# A helical minibinder against a cAMP receptor protein

The binder covered an elongated surface of a cAMP receptor protein from Planctomycetota. A helical stretch offered nonpolar side chains interspersed with charges, and beside it lay short strands and loops. The 83-residue minibinder laid its first helix along the helical stretch and its second across the neighboring surface.

Target sequence: MNLSSGPRRDEEVIESCALFRGLDADQRSVMTSMAVRQRFKQGAQIFMQEQPCPGIYIVDHGLVRVFRLAPNGQQHVLHLCGPNQTFAEVAAIGGFALPACAVTTQPTGCVMIPTDRLQQELAENHDLCRQLLTGMAFWVRHFVQLLEDIALRDAMGRVTRLLCDTPCNPSGLLRLPGAKKDLANHLNLTSETFSRVLRRLCEQGILEFNSNRSIRVIDAAGLERLARE

Starting binder: MSEEERLEELIALEEDLLKDIRRAIYLLEQLEERARAGPDGGDKEEKIRWTQRTRREYQQMERVVERFLRNTRRRLRAVRRRQ

The two are predicted to dock like this:
């Protein structure tokens, strides 16, 4: 069989995920020394909610469904974990009971870092603990920035559609049809977000501020393009 | 670095992380509200489902990091009492 098609080494799997990618060589050696390789058939139950957390799982290959089981037996899927992704890491690092169940949807191989070994190392190794928390903080920070960008783009579309629907006089001057606070509320935006969008449109050369309630449209085609997007 | 200083550093990291998690939850709530108020059809239901699921995941992370912070603060108090 072709060696390139075999499972990856434990160290490679550990390095593949965002949680552990920033570790130095000594820290990686510590994590690898704790690692347990596990294989599951399709449909295998890895763990159930409210049980003690076995450890952090890193997927080498396959697919894991992470879900919460409702009292009526209905599954509320939280996410699907494929190669290079982790699950149970928050419960394992925190030492808490599992908030969800995990079941394989394909034949799956994982590398697992046991909770008790991890907790012992974190308690005795400040540098490792600091590095893992720092990695989580960078990952969460990047996600916040993504959400900020999504929220801004959504707000830009709402504001530009409003402006396109507002009549201009022959000189391109547009009078806002109400107070900025009331317009923002109508669009389901905060006043701060509404003002940020107007400033952004001015920076892009699409608008120019004239007075508190009037705006001059500089690039009408640009405004219409943003309103359609 | 003293044990007290190490624990203070961890508390600062945990507080910063918690602040960002809470910001994410807030933004997801805003995006869900906007999606619900938007026109029917298209990807509306998918947006609502994604924001709800992701918000719940971040709320779980919030609870865990809050427990980290409580535990680290308890450890710091214990170190300070031995002085």

Every structure and outcome here was computed by a predictive model, and none was measured in a laboratory. Changes were always made in the binder, starting from the best design so far, called the template.

## The nonpolar center and the helix ends

The first design combined I21K and F68D. Binder Ile21 had rested on target Val140, and Phe68 on target Ile93 and Gly94. In the prediction, the pair appeared to compromise binding severely, and no reliable arrangement of the complex emerged. Both changes put charge against nonpolar surface, where shedding water is costly, so either could have been responsible.

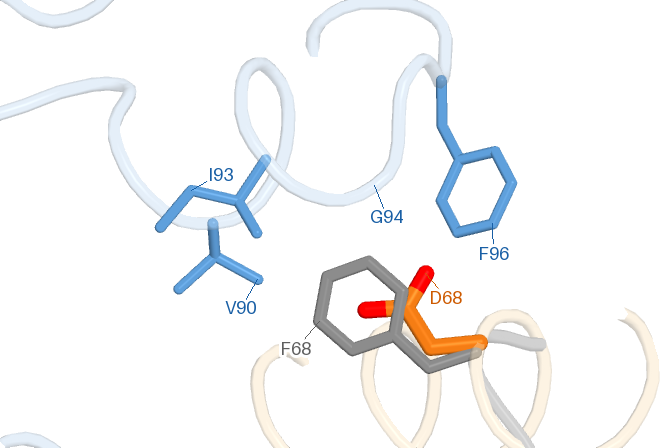
F68D overlaid on the template's pose near target Ile93 and Gly94, with the old side chain gray, the new one orange and target residues blue. In every panel, a dashed line is a polar contact in that particular model; the description keeps to bonds found in a majority of the models.

L13Y came with R34S. On the first helix, Leu13 had lain against target Arg130 and Leu133. Arg34 had formed a salt bridge with target Asp154, hydrogen-bonded to Ala151 and Arg158 through backbone atoms, and touched Leu189. The changes greatly weakened predicted binding, leaving the binder's placement uncertain. Serine lacks arginine's reach and charge, and tyrosine may have crowded the leucine's site.

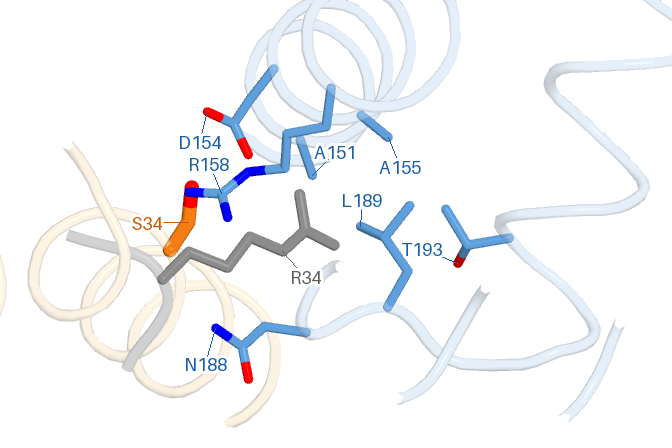
R34S overlaid on the template's pose near target Ala151, Asp154 and Arg158.

T54A and F68M altered the second helix, where Thr54 had met target Phe143 and Phe68 had covered target Ile93 and Gly94. Set against the template, the variant was predicted to bind tighter, and it became the new template. Ala54 only grazed Phe143, while Met68 lay against Gly94 and Phe96. Flexible methionine may have followed this surface better than a rigid ring, though alanine's preference for helices could also have helped.

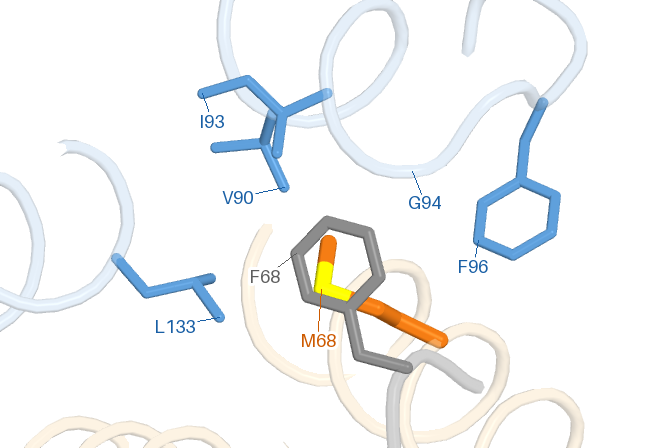
F68M beside target Ile93, Gly94 and Phe96.

## Polar contacts along the first helix

M1Q and E9W changed the binder's amino-terminal end. Met1 had brushed target His126, whereas Glu9 had hydrogen-bonded to it and leaned on target Arg130. This binder was expected to bind far less avidly than the template, and the model could not place it with confidence. Since Met1 had made so little contact, the likelier cause was the bulky tryptophan in a polar site.

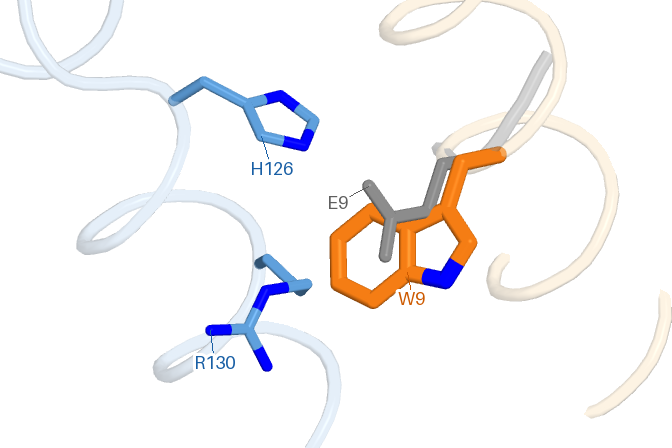
E9W overlaid on the template's pose near target His126 and Arg130.

D20N and E57M each removed a negative charge. Asp20 had paired with target Arg141, and Glu57 had touched target Leu78 and hydrogen-bonded to His79. Predicted binding stayed about where it was, and the template was kept. Asn20 still touched Arg141, and Met57 touched His79. The binder's Asp16, a helical turn from position 20, took up a salt bridge with Arg141, which may have compensated.

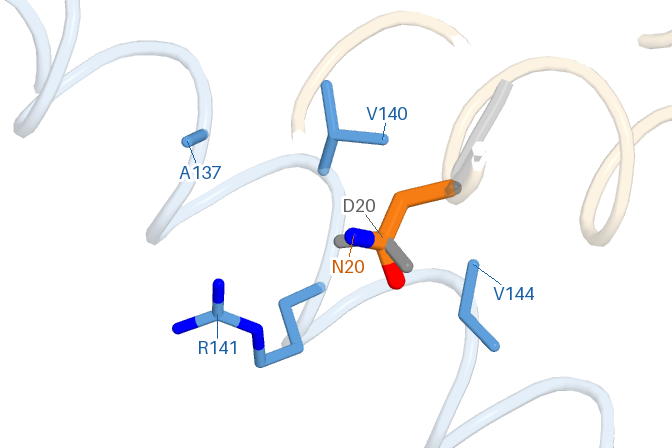
D20N near target Val140, Arg141 and Val144.

D20Q, R34K and R53E followed. Asp20 and Arg34 had formed salt bridges with target Arg141 and Asp154, respectively, and Arg53 had rested on target Leu78. Their combined effect was to leave predicted affinity essentially unchanged, and they were not retained. Lys34 preserved the bridge to Asp154, Glu53 found one with target Arg68, and binder Asp16 again paired with Arg141. Charge at position 34 seemed to matter more than arginine's additional hydrogen bonds.

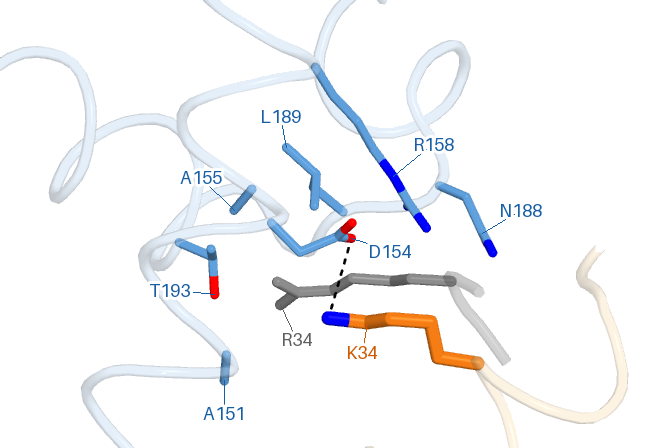
R34K near target Ala151, Asp154 and Arg158.

## The leucine row and the Val140 contact

L10F, L13T and L31Y replaced leucines along the first helix. Leu10 had contacted target His126 and Cys129, Leu13 had met Arg130 and Leu133, and Leu31 had met Ile150 and Ala151. By the calculation, the set appeared to undermine binding badly, and no trustworthy complex resulted. Rings may have been too bulky at positions 10 and 31, and threonine too short and polar at 13, but their effects could not be separated.

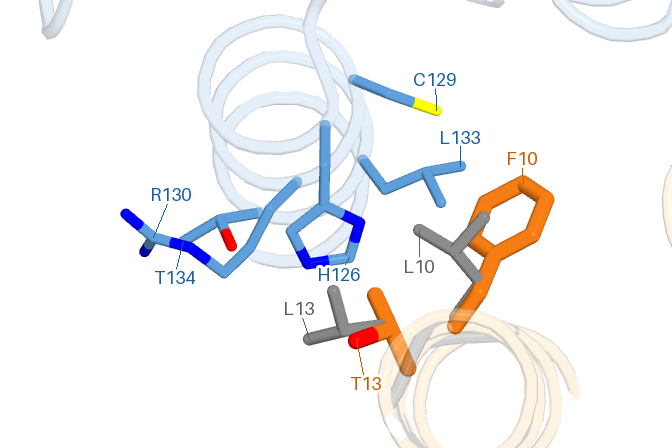
L10F and L13T overlaid on the template's pose near target His126, Cys129, Arg130 and Leu133.

I21T was paired with N71D. In this template Ile21 had only skimmed target Val140, and Asn71 had no lasting target contact. The pair left modelled binding much the same and was set aside. Thr21 also skimmed Val140, Asp71 brushed target Phe96, and binder Leu17 lost touch with target Ala137. Threonine's branched shape resembles isoleucine's, which perhaps sufficed for so light a contact.

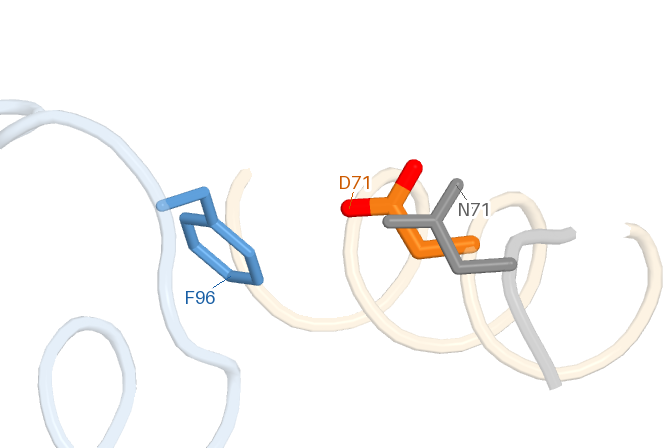
N71D beside target Phe96.

## The second helix against strands and loops

R49F, W50E and N71R came next. Trp50 had leaned on target Leu147, while neither Arg49 nor Asn71 had engaged the target steadily. Of variant and template, the variant was the tighter predicted binder, and all three changes were carried forward. Phe49 and Glu50 made no persistent contact, but Arg71 hydrogen-bonded to the backbone of target Gly94 and lay against Phe96. Binder Arg53 also gained a hydrogen bond to the backbone of target Leu78. Arginine's long reach offered a plausible explanation, although N71R was never tried alone.

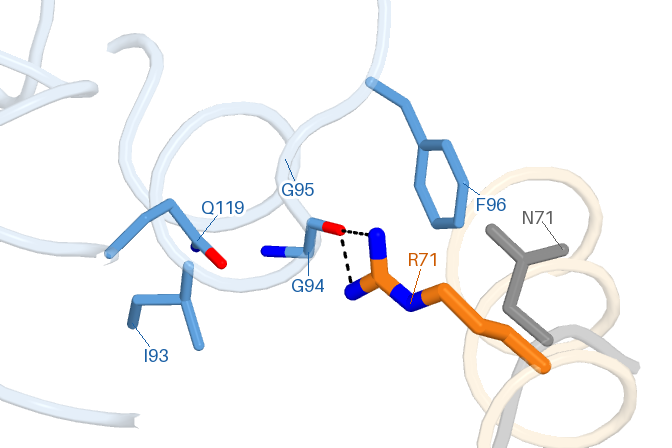
N71R near target Gly94, Gly95 and Phe96.

E57L and Q60N faced the target's strand and loop region. Glu57 had touched target Leu78 and hydrogen-bonded to His79, and Gln60 had touched Pro99. The resulting binder was expected to bind about as avidly as the template, which stayed in place. Leu57 kept only Leu78, Asn60 touched both Leu78 and Pro99, and binder Val64 reached target Phe96. Added packing may have offset the lost hydrogen bond.

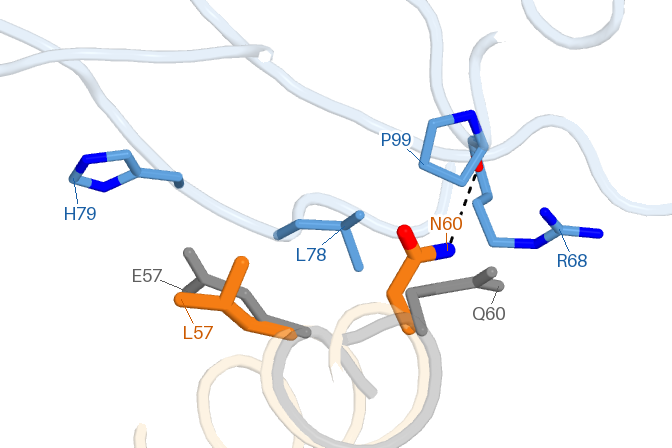
Q60N and E57L near target Leu78, His79 and Pro99.

## Polar sites on both helices

E57L was also combined with E9Q. Glu57 had engaged target Leu78 and His79, while Glu9 had a hydrogen bond to target His126 and a salt bridge with Arg130. Computed binding held roughly steady, and neither change was adopted. Leu57 again lay on Leu78, and Gln9 gave up Arg130 but kept the bond to His126. Given the earlier tryptophan design, position 9 seemed to need a slender polar group more than a charge.

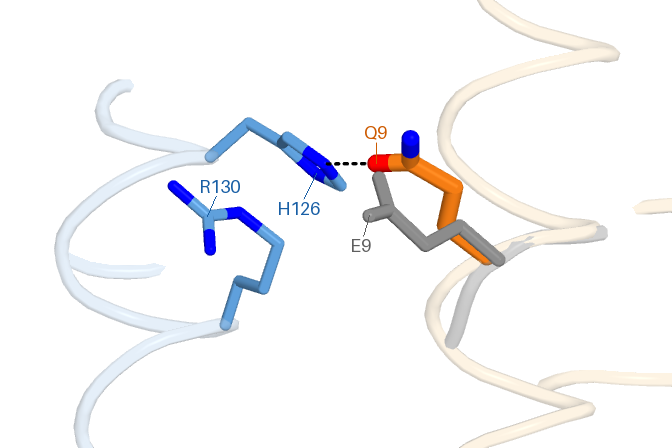
E9Q beside target His126 and Arg130.

## Side-chain shape at the nonpolar contacts

L10I accompanied M68Y. Leu10 had touched target His126 and Cys129, and Met68 had spanned target Ile93, Gly94 and Phe96. These changes sharply lowered predicted affinity. Ile10 retained only His126, and Tyr68 exchanged methionine's packing for a hydrogen bond to the Ile93 backbone. The binder shifted, with Arg34 losing its hold on target Arg158 and Arg56 leaving target His76. Tyrosine's hydroxyl or isoleucine's early branch may have disturbed the fit.

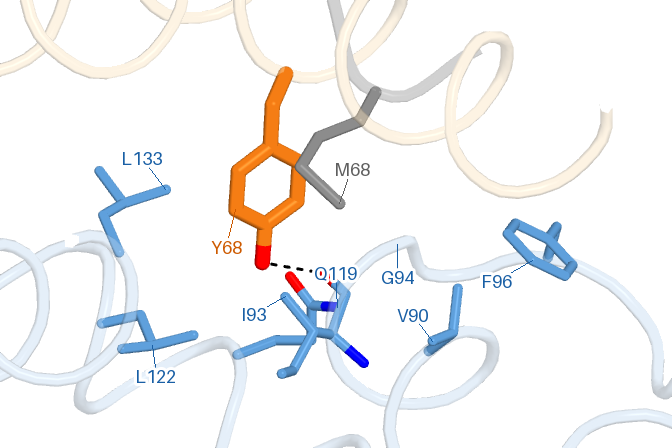
M68Y near target Ile93, Gly94 and Phe96.

R6Q and I21F replaced residues that had rested on target His126 and Val140, respectively. In the model, the pair appeared to impair binding. Both new residues kept those partners, yet the binder's Glu9 and Arg34 lost their salt bridges to target Arg130 and Asp154. A ring too large for position 21 may have nudged the whole helix, though R6Q could have contributed.

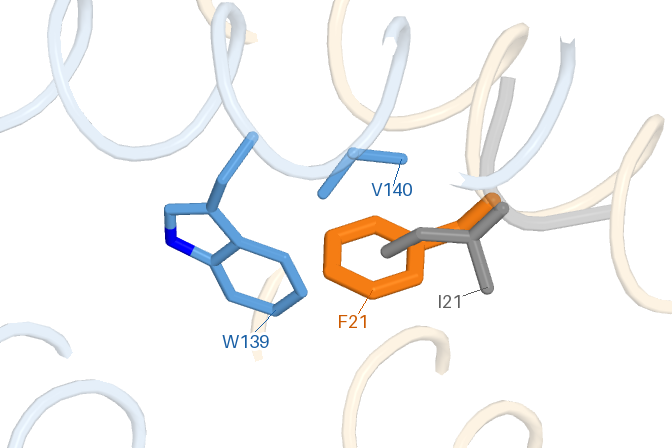
I21F beside target Trp139 and Val140.

## The flank of the second helix

E46D, A54D and E57L were made together. Glu46 had no regular target partner, Ala54 had grazed target Phe143, and Glu57 had engaged target Leu78 and His79. They left predicted binding about level, and the template remained. Asp46 stayed clear, Asp54 touched Phe143, and Leu57 touched Leu78, while binder Arg53 lost its hydrogen bond to the Leu78 backbone. The contacts did not explain why a charge was tolerated beside Phe143.

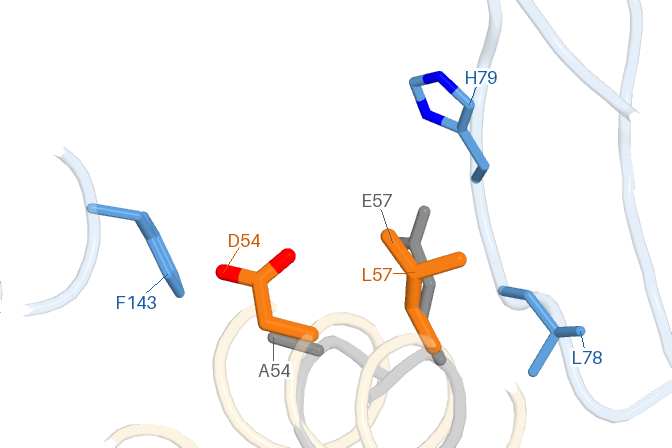
E57L and A54D near target Leu78, His79 and Phe143.

E46D was then paired with Q60N, shortening one side chain that had no steady partner and another that had touched target Pro99. Variant and template were predicted to bind about equally, so the template stood. Asp46 remained unengaged, and Asn60 touched target Leu78 as well as Pro99. Both changes preserved their functional groups, which probably limited their effect.

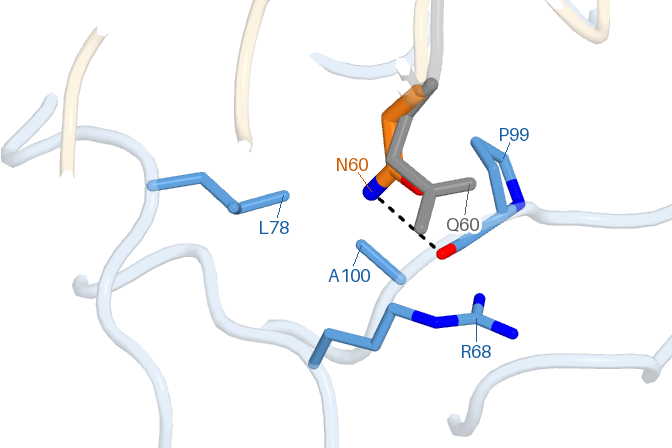
Q60N near target Leu78 and Pro99.

## The Leu133, Asp154 and Leu78 contacts

E14V, R34I and R53Y exchanged charged residues for uncharged ones. Glu14 had touched target Leu133, Arg34 had engaged target Ala151, Asp154, Arg158 and Leu189, and Arg53 had touched target Val77 and hydrogen-bonded to the Leu78 backbone. This binder was expected to bind less avidly than the template. Val14 and Tyr53 still touched Leu133 and Leu78, Ile34 merely rested against Asp154, and binder Arg71 lost its bond to target Gly94. Loss of the Asp154 salt bridge was a plausible cause, consistent with the serine and lysine designs.

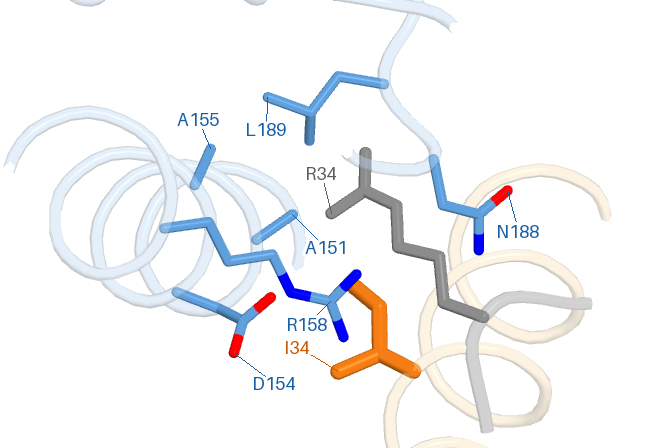
R34I near target Asp154, Arg158 and Leu189.

## The interface as a whole

The best design carried T54A and F68M together with R49F, W50E and N71R. It was predicted to bind better than the starting binder, with a confidently modelled interface.

Final binder: MSEEERLEELIALEEDLLKDIRRAIYLLEQLEERARAGPDGGDKEEKIFETQRARREYQQMERVVERMLRRTRRRLRAVRRRQ

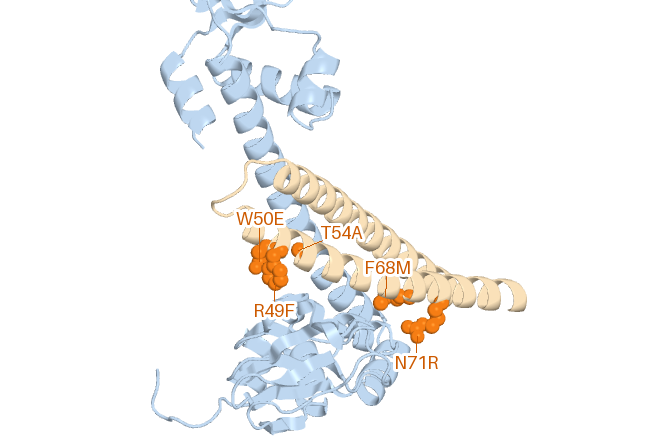
The final complex, with the target pale blue, the binder pale orange and side chains that differ from the start as orange spheres.

The predictions favored an aliphatic row on the first helix, with binder Leu10, Leu13, Leu17, Leu27, Leu28 and Leu31 following the target from His126 to Ala151. Every design that replaced Leu10, Leu13 or Leu31 fared far worse, although always with other changes present. Position 21 suited a modest branched residue, position 9 glutamate or glutamine, and position 34 a long positive side chain facing target Asp154.

On the second helix, they favored flexible, nonpolar Met68 over target Ile93, Gly94 and Phe96, with Arg71 reaching the Gly94 backbone. Binder positions 20, 46, 54, 57 and 60 tolerated the substitutions tried. Although no change was tested alone, the predictions argued against large rings at positions 9, 10, 13, 21 and 31, lysine at 21, aspartate or tyrosine at 68, and loss of the positive charge at 34.